The target was an archease domain-containing protein from Streptosporangiales, or possibly one domain of it. The binding site covered a strand, the loop after it and a neighboring helix with both hydrophobic and acidic side chains.

Target sequence: MVSSGYRAIPRAAGLVVEAWGDSREECLAEAVRAVVDSFAEIGDAVPDGSVEFALAVRDDDALLLTVLDEVIDQIQVEERVPVDVSIDEGTGIAMGEFEIRLATVPLEAVREVGALPEAVQPAGSWFRRESGVWRAHALIEV

The starting binder was a 112-residue nanobody (VHH): EVQLVESGGGLVQAGGSLRLSCVASGIIDDSSFLAWYRQPPGNERDWVATIKRKLPLEADSVKGRFTVSRDNAKNTLYLQMNSLEPEDTATYYCWDSRRIIWGQGTLVTVSS

The predicted pose of the binder on its target:
């Protein structure tokens, strides 16, 4: 049992992301790293920004999709690269079920080494805990 | 303070269409992170669709049948629902992911 990790597998039409970890947060952070590492070398860049948002259901597949969609939006629209993920599980209906924070660096501060991700595909993407290990699988268009 | 108000729900026959609206009392713009959720009777809330600056993202269960869109000039989020099935029966909610606010919901009933 490994503590955490990721794998990014190039395909003709995109990227297959696989990630794992001992917690929901660790696994999701690895999935984000898989997407980012496919196109960028972060080097010594230090986060100087963040973005926060919330998911209104306790649905891990939706959590993965929503987070990766926001990662891509940050890259494509805000010209920022997410480099860390934190998740707080909300306790009240008014506060949402998951509250997510992405720490970001400027796109200009990284070295682009691949194609920028364009979209995450809901079909074939999943996120779940199996035998004490969190696993994520996502299909990314590049 | 922003409020979200859904409308457009009602009774419709299977195969029919409805368009839901969600009017915000504040500004909706390209930076808004908006979504539709639904809660079928006696069941947990499900994600339906999200719209941000980029292309909309829809749940697999509604892909090809539902379209989310936004009219910033009217501060309105829309959900166009086509080819409705009885399984689409639910209360539909508008959600602002950044401000963490719900609408009150609008009921859609799809009869066979």
């Amino acid at each position: 049992m490994v503590s955490s990790g990721y794998r990014a597998i190039p395909r003709a039409a995109g990227l297959v992301v696989e990630a794992w970890g001992d917690s929901r947060e660790e696994c999701l952070a690895e999935a984000v790293r898989a997407v980012v590492d496919s196109f960028a070398e972060i080097g010594d860049a230090v986060p100087d920004g963040s973005v926060e948002f919330a998911l209104a259901v306790r649905d891990d597949d939706a959590l993965l999709l929503t987070v990766l969609d926001e990662v891509i939006d940050q890259i494509q629209v805000e010209e920022r690269v997410p480099v860390d993920v934190s998740i707080d599980e909300g306790t009240g209906i008014a506060m949402g079920e998951f509250e997510i924070r992405l720490a970001t660096v400027p796109l200009e501060a990284v070295r682009e080494v691949g194609a920028l991700p364009e979209a995450v595909q809901p079909a074939g993407s999943w996120f779940r805990r199996e035998s004490g290990v969190w696993r994520a699988h996502a299909l990314i268009e590049v | 303070e922003v409020q979200l108000v859904e409308s457009g729900g009602g009774l419709v026959q299977a195969g029919g269409s409805l368009r839901l609206s969600c009017v915000a009392s504040g500004i909706i713009d390209d930076s808004s992170f908006l979504a539709w959720y639904r809660q079928p009777p006696g069941n947990e809330r499900d994600w339906v669709a999200t719209i941000k600056r980029k292309l909309p993202l829809e749940a697999d269960s509604v892909k090809g049948r539902f379209t989310v869109s936004r009219d910033n000039a009217k501060n309105t989020l829309y959900l166009q629902m086509n080819s409705l099935e009885p399984e689409d029966t639910a209360t539909y909610y508008c959600w602002d992911s950044r401000r963490i606010i719900w609408g009150q919901g609008t009921l859609v009933t799809v009869s066979s």

In the starting model, the binder's CDR3 lay along the target strand around A54, its framework covered target A56 and V57, and its CDR2 faced the helix carrying target D69 and E70. Numbering is sequential along each chain and follows no antibody scheme. All the structures and changes in binding were computed, with nothing measured at the bench.

The first design carried S97A in CDR3. The serine had a backbone-to-backbone hydrogen bond with target A54, and its side chain also bonded to that residue's backbone. Predicted binding was weaker than for the starting nanobody. Alanine kept the backbone pairing, so the missing hydroxyl bond was the likely cost.

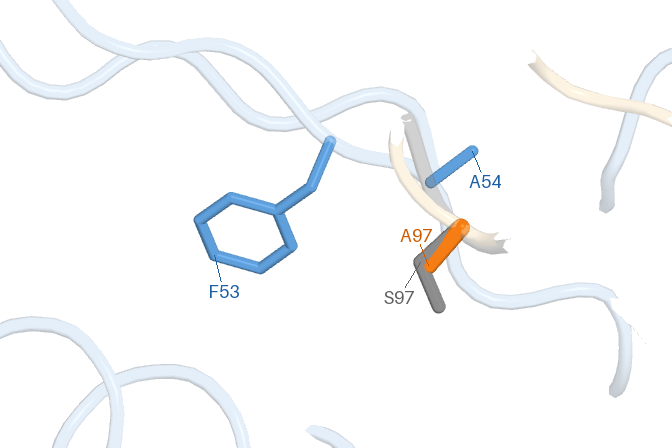
S97A beside target F53 and A54, with the old side chain in gray, the new one in orange and target residues in blue. These views use one predicted model apiece and draw its polar contacts as dashes; the text goes by what most predictions agree on, which may be fewer bonds.

S97W replaced that same serine, bonded to target A54, with tryptophan. This design ranked far lower than the start. It could not be placed on the target with confidence, so there were no new contacts to interpret. Plausibly, a large ring had no room where the two backbones met.

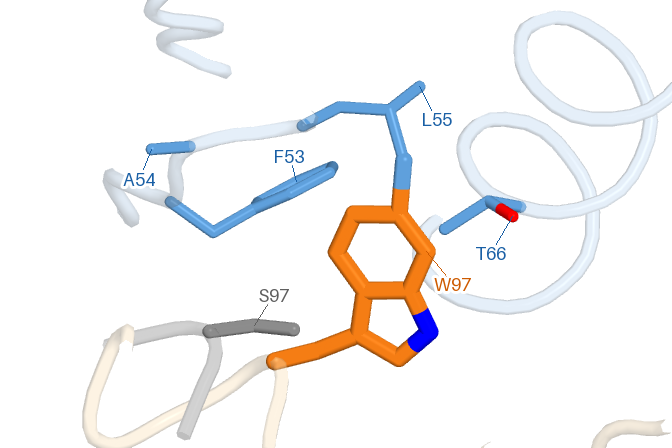
S97W with target F53, A54, L55 and T66.

Further along CDR3, I100L changed an isoleucine that rested against target A54. The mutation was computed to be unfavorable. Leucine still touched target A54, but binder W95 stopped packing against that residue. Moving the side chain's branch point may have disturbed the fit of its neighbor while adding nothing in return.

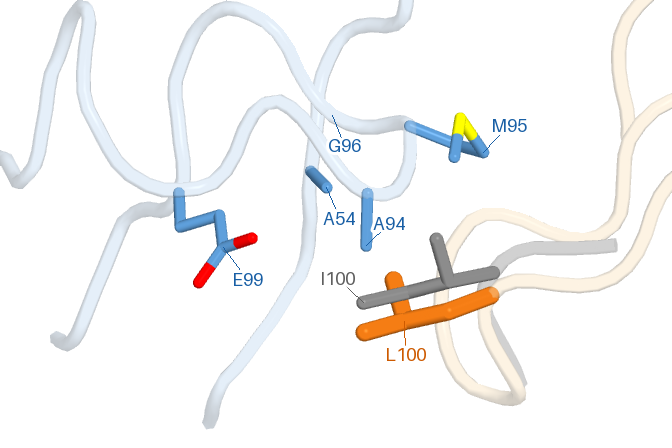
I100L near target A54, M95 and E99.

Next came W95M, also in CDR3. The tryptophan had packed against target A54 and A56 and donated a hydrogen bond to the backbone of the former. Predicted binding was stronger, and this became the running best. Methionine kept only the packing on target A54, but the nanobody shifted: binder F33 reached target L55, binder W47 reached target D59, and binder E44 formed a salt bridge with target R58, while binder R53 left target V77. The slimmer, more flexible side chain probably let the wider interface settle better.

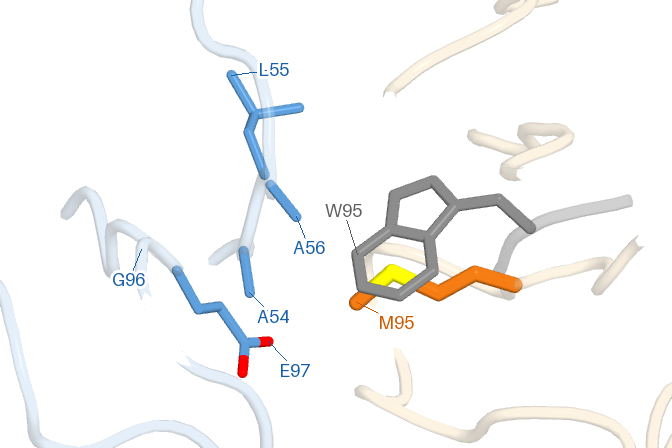
W95M with target A54, L55, A56 and E97.

On that background, R98Q removed a CDR3 arginine's salt bridge to target E70. Predicted binding was essentially unchanged, and the arginine was retained. Glutamine only grazed target V51, E52 and F53. The pose moved again, bringing binder F33 onto target E70 and giving binder R45 a hydrogen bond to the backbone of target A56, while the bridge to target R58 disappeared. Gains and losses may have roughly cancelled.

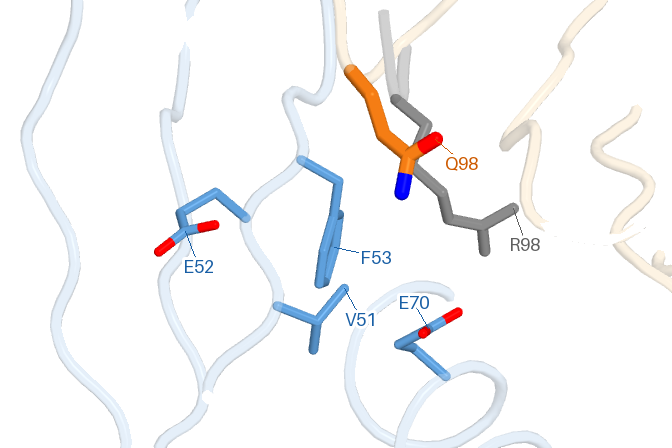
R98Q among target V51, E52, F53 and E70.

I100K put a lysine in place of the isoleucine lying against target A54. The design ranked higher, making W95M/I100K the running best. Lysine preserved that contact, packed against target E52 and formed salt bridges with target E52 and E99. Binder W102 also gained contact with target E97. Lysine seemed to suit this spot because its hydrocarbon stem could cover the alanine while its charged tip reached the glutamates.

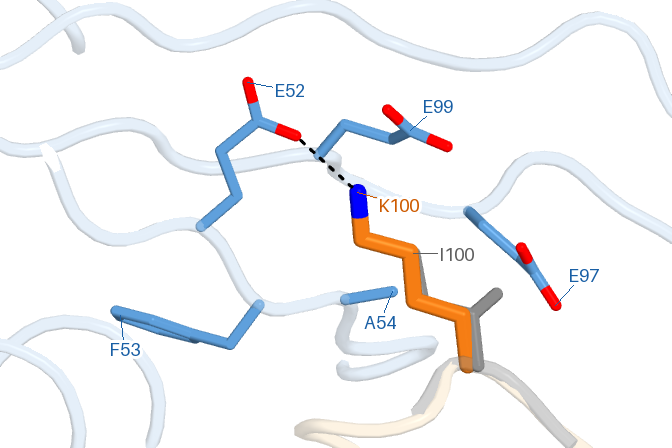
I100K alongside target E52, A54, E97 and E99.

In CDR2, K52H replaced a lysine that was salt-bridged to target D69, E70 and D73. Predicted binding was far weaker. Histidine touched the same residues and hydrogen bonded to target D69 and E70, but the salt bridges were gone. Since histidine is mostly uncharged at neutral pH, the result suggested that this acidic stretch of helix needed a positive partner.

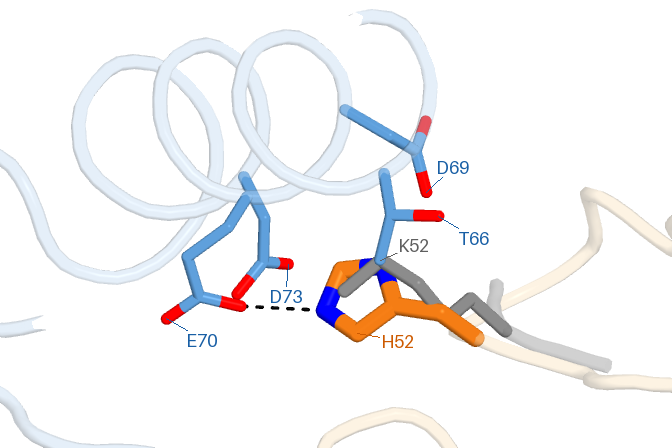
K52H facing target T66, D69, E70 and D73.

S97A was then tried on W95M/I100K, where the serine still held target A54 through both backbone and side chain. It was computed to be strongly unfavorable. Only the backbone pairing survived, and binder L57 lost contact with target A62. Once more, the hydroxyl appeared to help fix CDR3 against the strand.

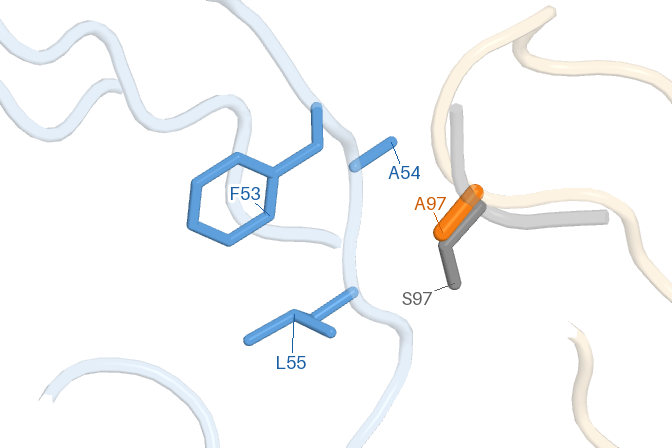
S97A next to target F53, A54 and L55.

M95W restored the original tryptophan in place of the methionine packed against target A54. This ranked lower than the running best. Tryptophan recovered its hydrogen bond and its contact with target A56, but binder K100 lost its bridge to target E52, and binder W102 parted from target E97. The ring's own contacts apparently came at its neighbors' expense.

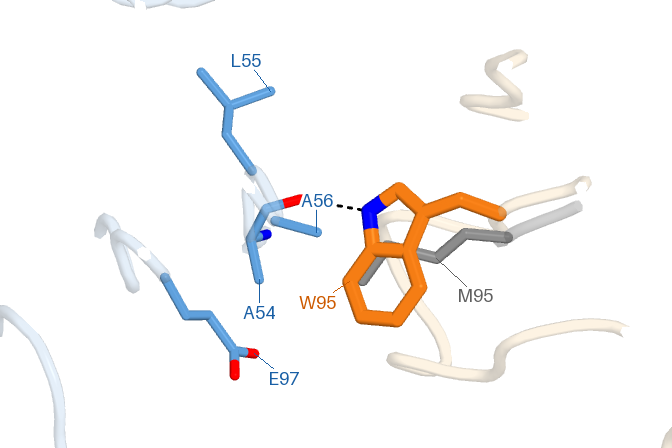
M95W beside target A54, L55, A56 and E97.

L57D introduced an acid into CDR2, where leucine had covered target A62, L65 and P122. Predicted binding became much weaker. Aspartate made a salt bridge and a hydrogen bond with target R58 in a shifted pose, and binder Y37 lost its hold on target A56 and V57. The new charge pair probably could not repay the cost of leaving a hydrophobic patch and displacing the framework.

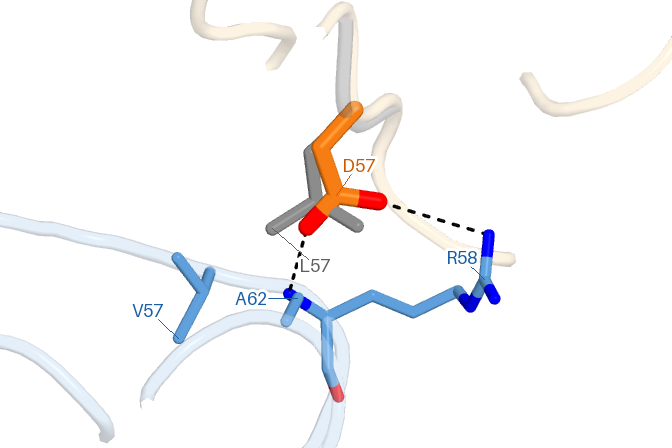
L57D with target V57, R58 and A62, the old binder overlaid on the new pose.

With S97F, phenylalanine took the place of the serine hydrogen bonded to target A54. The design ranked far lower, and no reliable binding arrangement emerged. As with tryptophan, crowding at the paired backbones and loss of the hydroxyl were reasonable guesses.

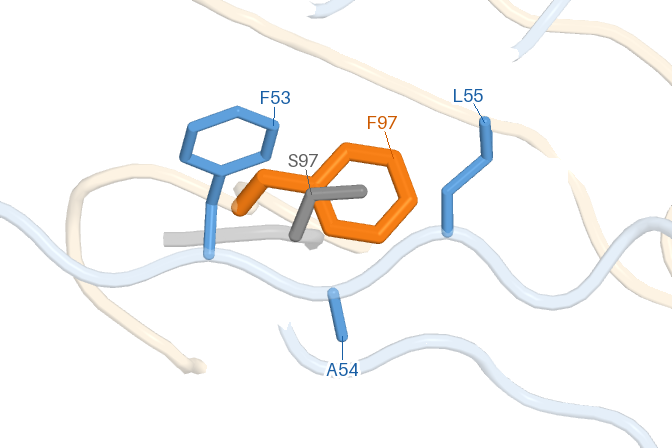
S97F with target F53, A54 and L55.

In CDR1, F33L altered a phenylalanine nestled against target F53, L55 and T66. The mutation was computed to be highly unfavorable. Of those partners, leucine reached only target F53. Binder K52 also lost its bridge to target D69, and binder M95 came off target A54. The broad ring likely filled the space between strand and helix, supporting contacts on both sides.

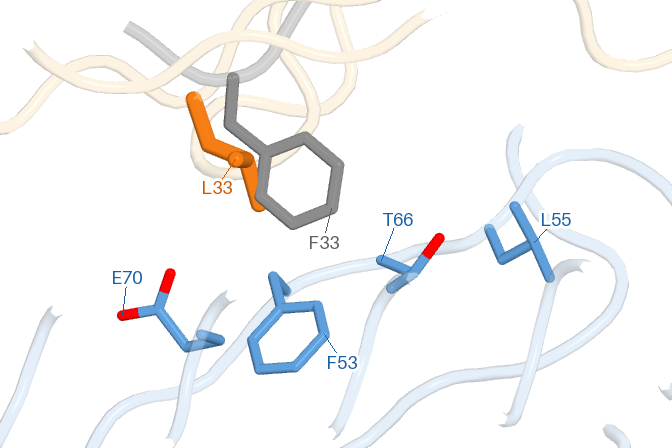
F33L amid target F53, L55, T66 and E70.

R98T exchanged the arginine paired with target E70 for threonine. Predicted binding was far weaker than for the running best. Threonine just brushed target E52, while binder F33 lost target L55 and binder K52 lost target D69. Charge loss alone was an incomplete explanation, because glutamine had been tolerated. Threonine's short, branched shape may have mattered, though the two mutations were also made on different backgrounds.

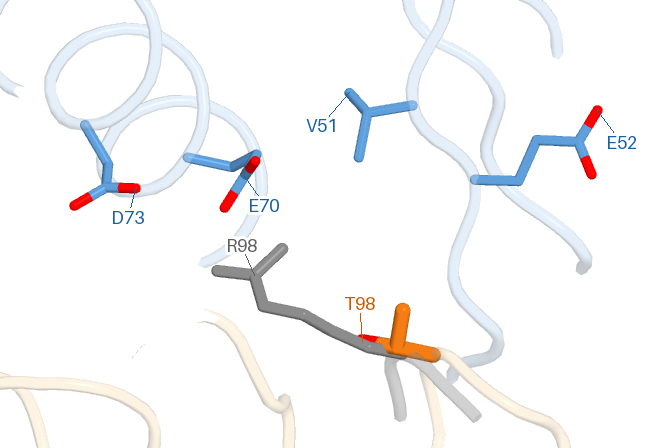
R98T near target V51, E52, E70 and D73.

Back in CDR2, K54R changed a lysine that had a salt bridge to target E118 and a hydrogen bond to its backbone. This was computed to be favorable, and K54R/W95M/I100K became the running best. Arginine bridged to target D69 and D73 instead. With the charge unchanged, the gain probably came from geometry, as arginine's broad tip can span acids a helical turn apart.

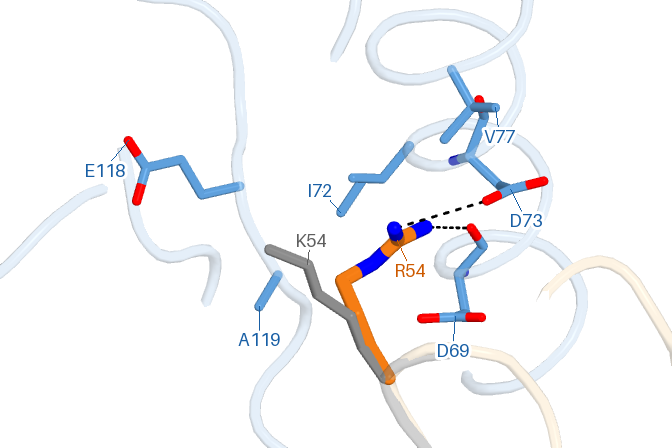
K54R with target D69, I72, D73 and E118.

M95W was tried on this triple mutant too, again replacing a methionine in contact with target A54. It ranked much lower. Tryptophan packed on that alanine and bonded to its backbone, and binder K52 gained a bridge to target D73. However, binder K100 again lost its bridge to target E52, and binder W102 its hydrogen bond to target E97. The repeat supported the idea that bulk here disturbed nearby interactions.

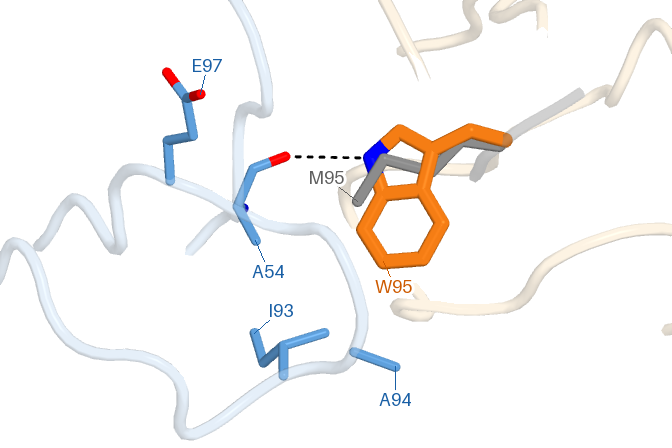
M95W near target A54, I93, A94 and E97.

K52H also returned, this time with binder R54 present and the lysine bridging target D69 and E70. Predicted binding was again far weaker. Histidine lay against the acidic patch and hydrogen bonded to target E70 without forming salt bridges, and binder R54 lost its bridge to target D73. A nearby arginine apparently could not stand in for the charge at position 52.

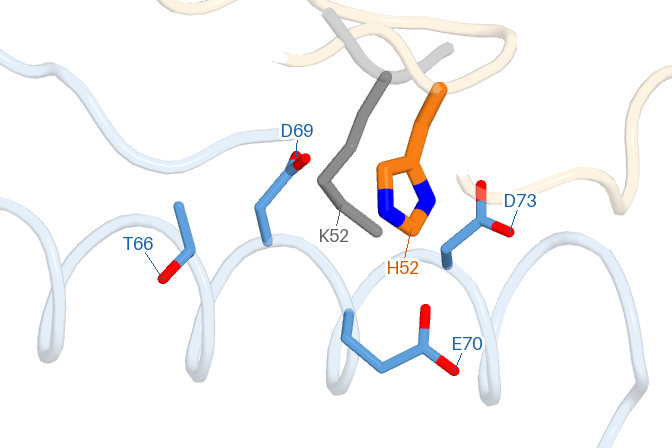
K52H opposite target T66, D69, E70 and D73.

L57M substituted methionine for the leucine seated on target A62, L65 and P122. The design ranked lower. Methionine held only target L65, although binder E44 picked up a bridge to target R58. Leucine's branched end likely covered this patch better than an unbranched chain could.

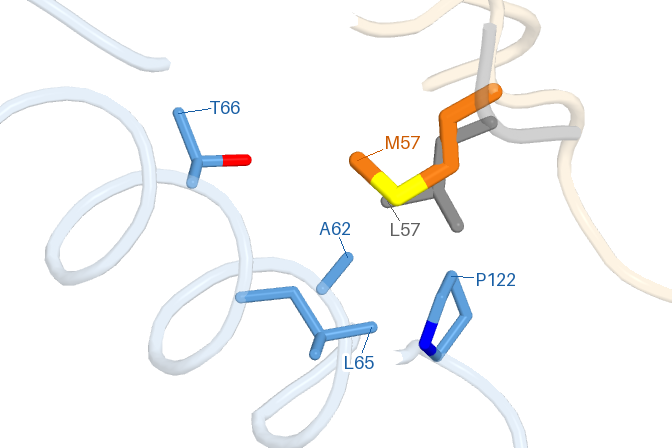
L57M with target A62, L65, T66 and P122.

The best design overall was K54R/W95M/I100K, which ranked far higher than the start and had a confidently predicted interface.

Its sequence: EVQLVESGGGLVQAGGSLRLSCVASGIIDDSSFLAWYRQPPGNERDWVATIKRRLPLEADSVKGRFTVSRDNAKNTLYLQMNSLEPEDTATYYCMDSRRKIWGQGTLVTVSS

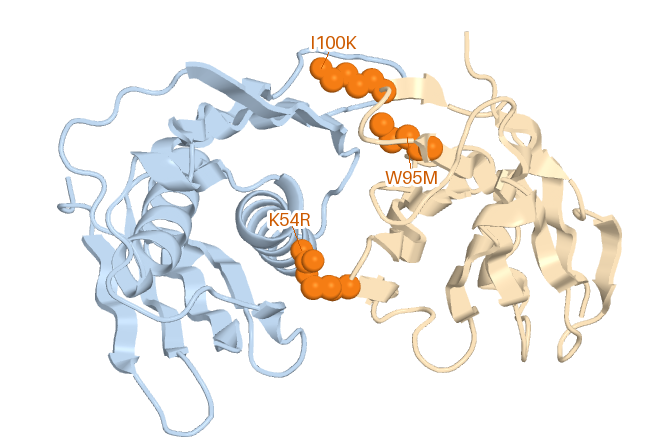
The whole final complex, with the target in pale blue, the binder in pale orange and the side chains changed by K54R/W95M/I100K as orange spheres.

Taken together, the predictions favored a binder that met both acidic regions of the target with positive charge. On the helix, target D69, E70 and D73 were served by lysine at binder position 52 and arginine at 54, with binder R53 and R98 alongside. On the strands, lysine at binder position 100 reached target E52 and E99.

Elsewhere, the predictions favored a close fit of shape: phenylalanine at binder position 33 against target F53 and L55, leucine at 57 on target A62, L65 and P122, and a small, hydrogen-bonding serine at 97 with a flexible methionine at 95 beside target A54. The binder's framework residues Y37, W47 and W102 covered the target loop, though they were never mutated.

The binder substitutions to avoid, by these predictions, were alanine or aromatics at 97, histidine at 52, aspartate or methionine at 57, leucine at 33 or 100, and threonine at 98. Tryptophan at 95 was also disfavored despite its extra hydrogen bond, a reminder to judge a side chain by what its neighbors lose as well as by what it touches.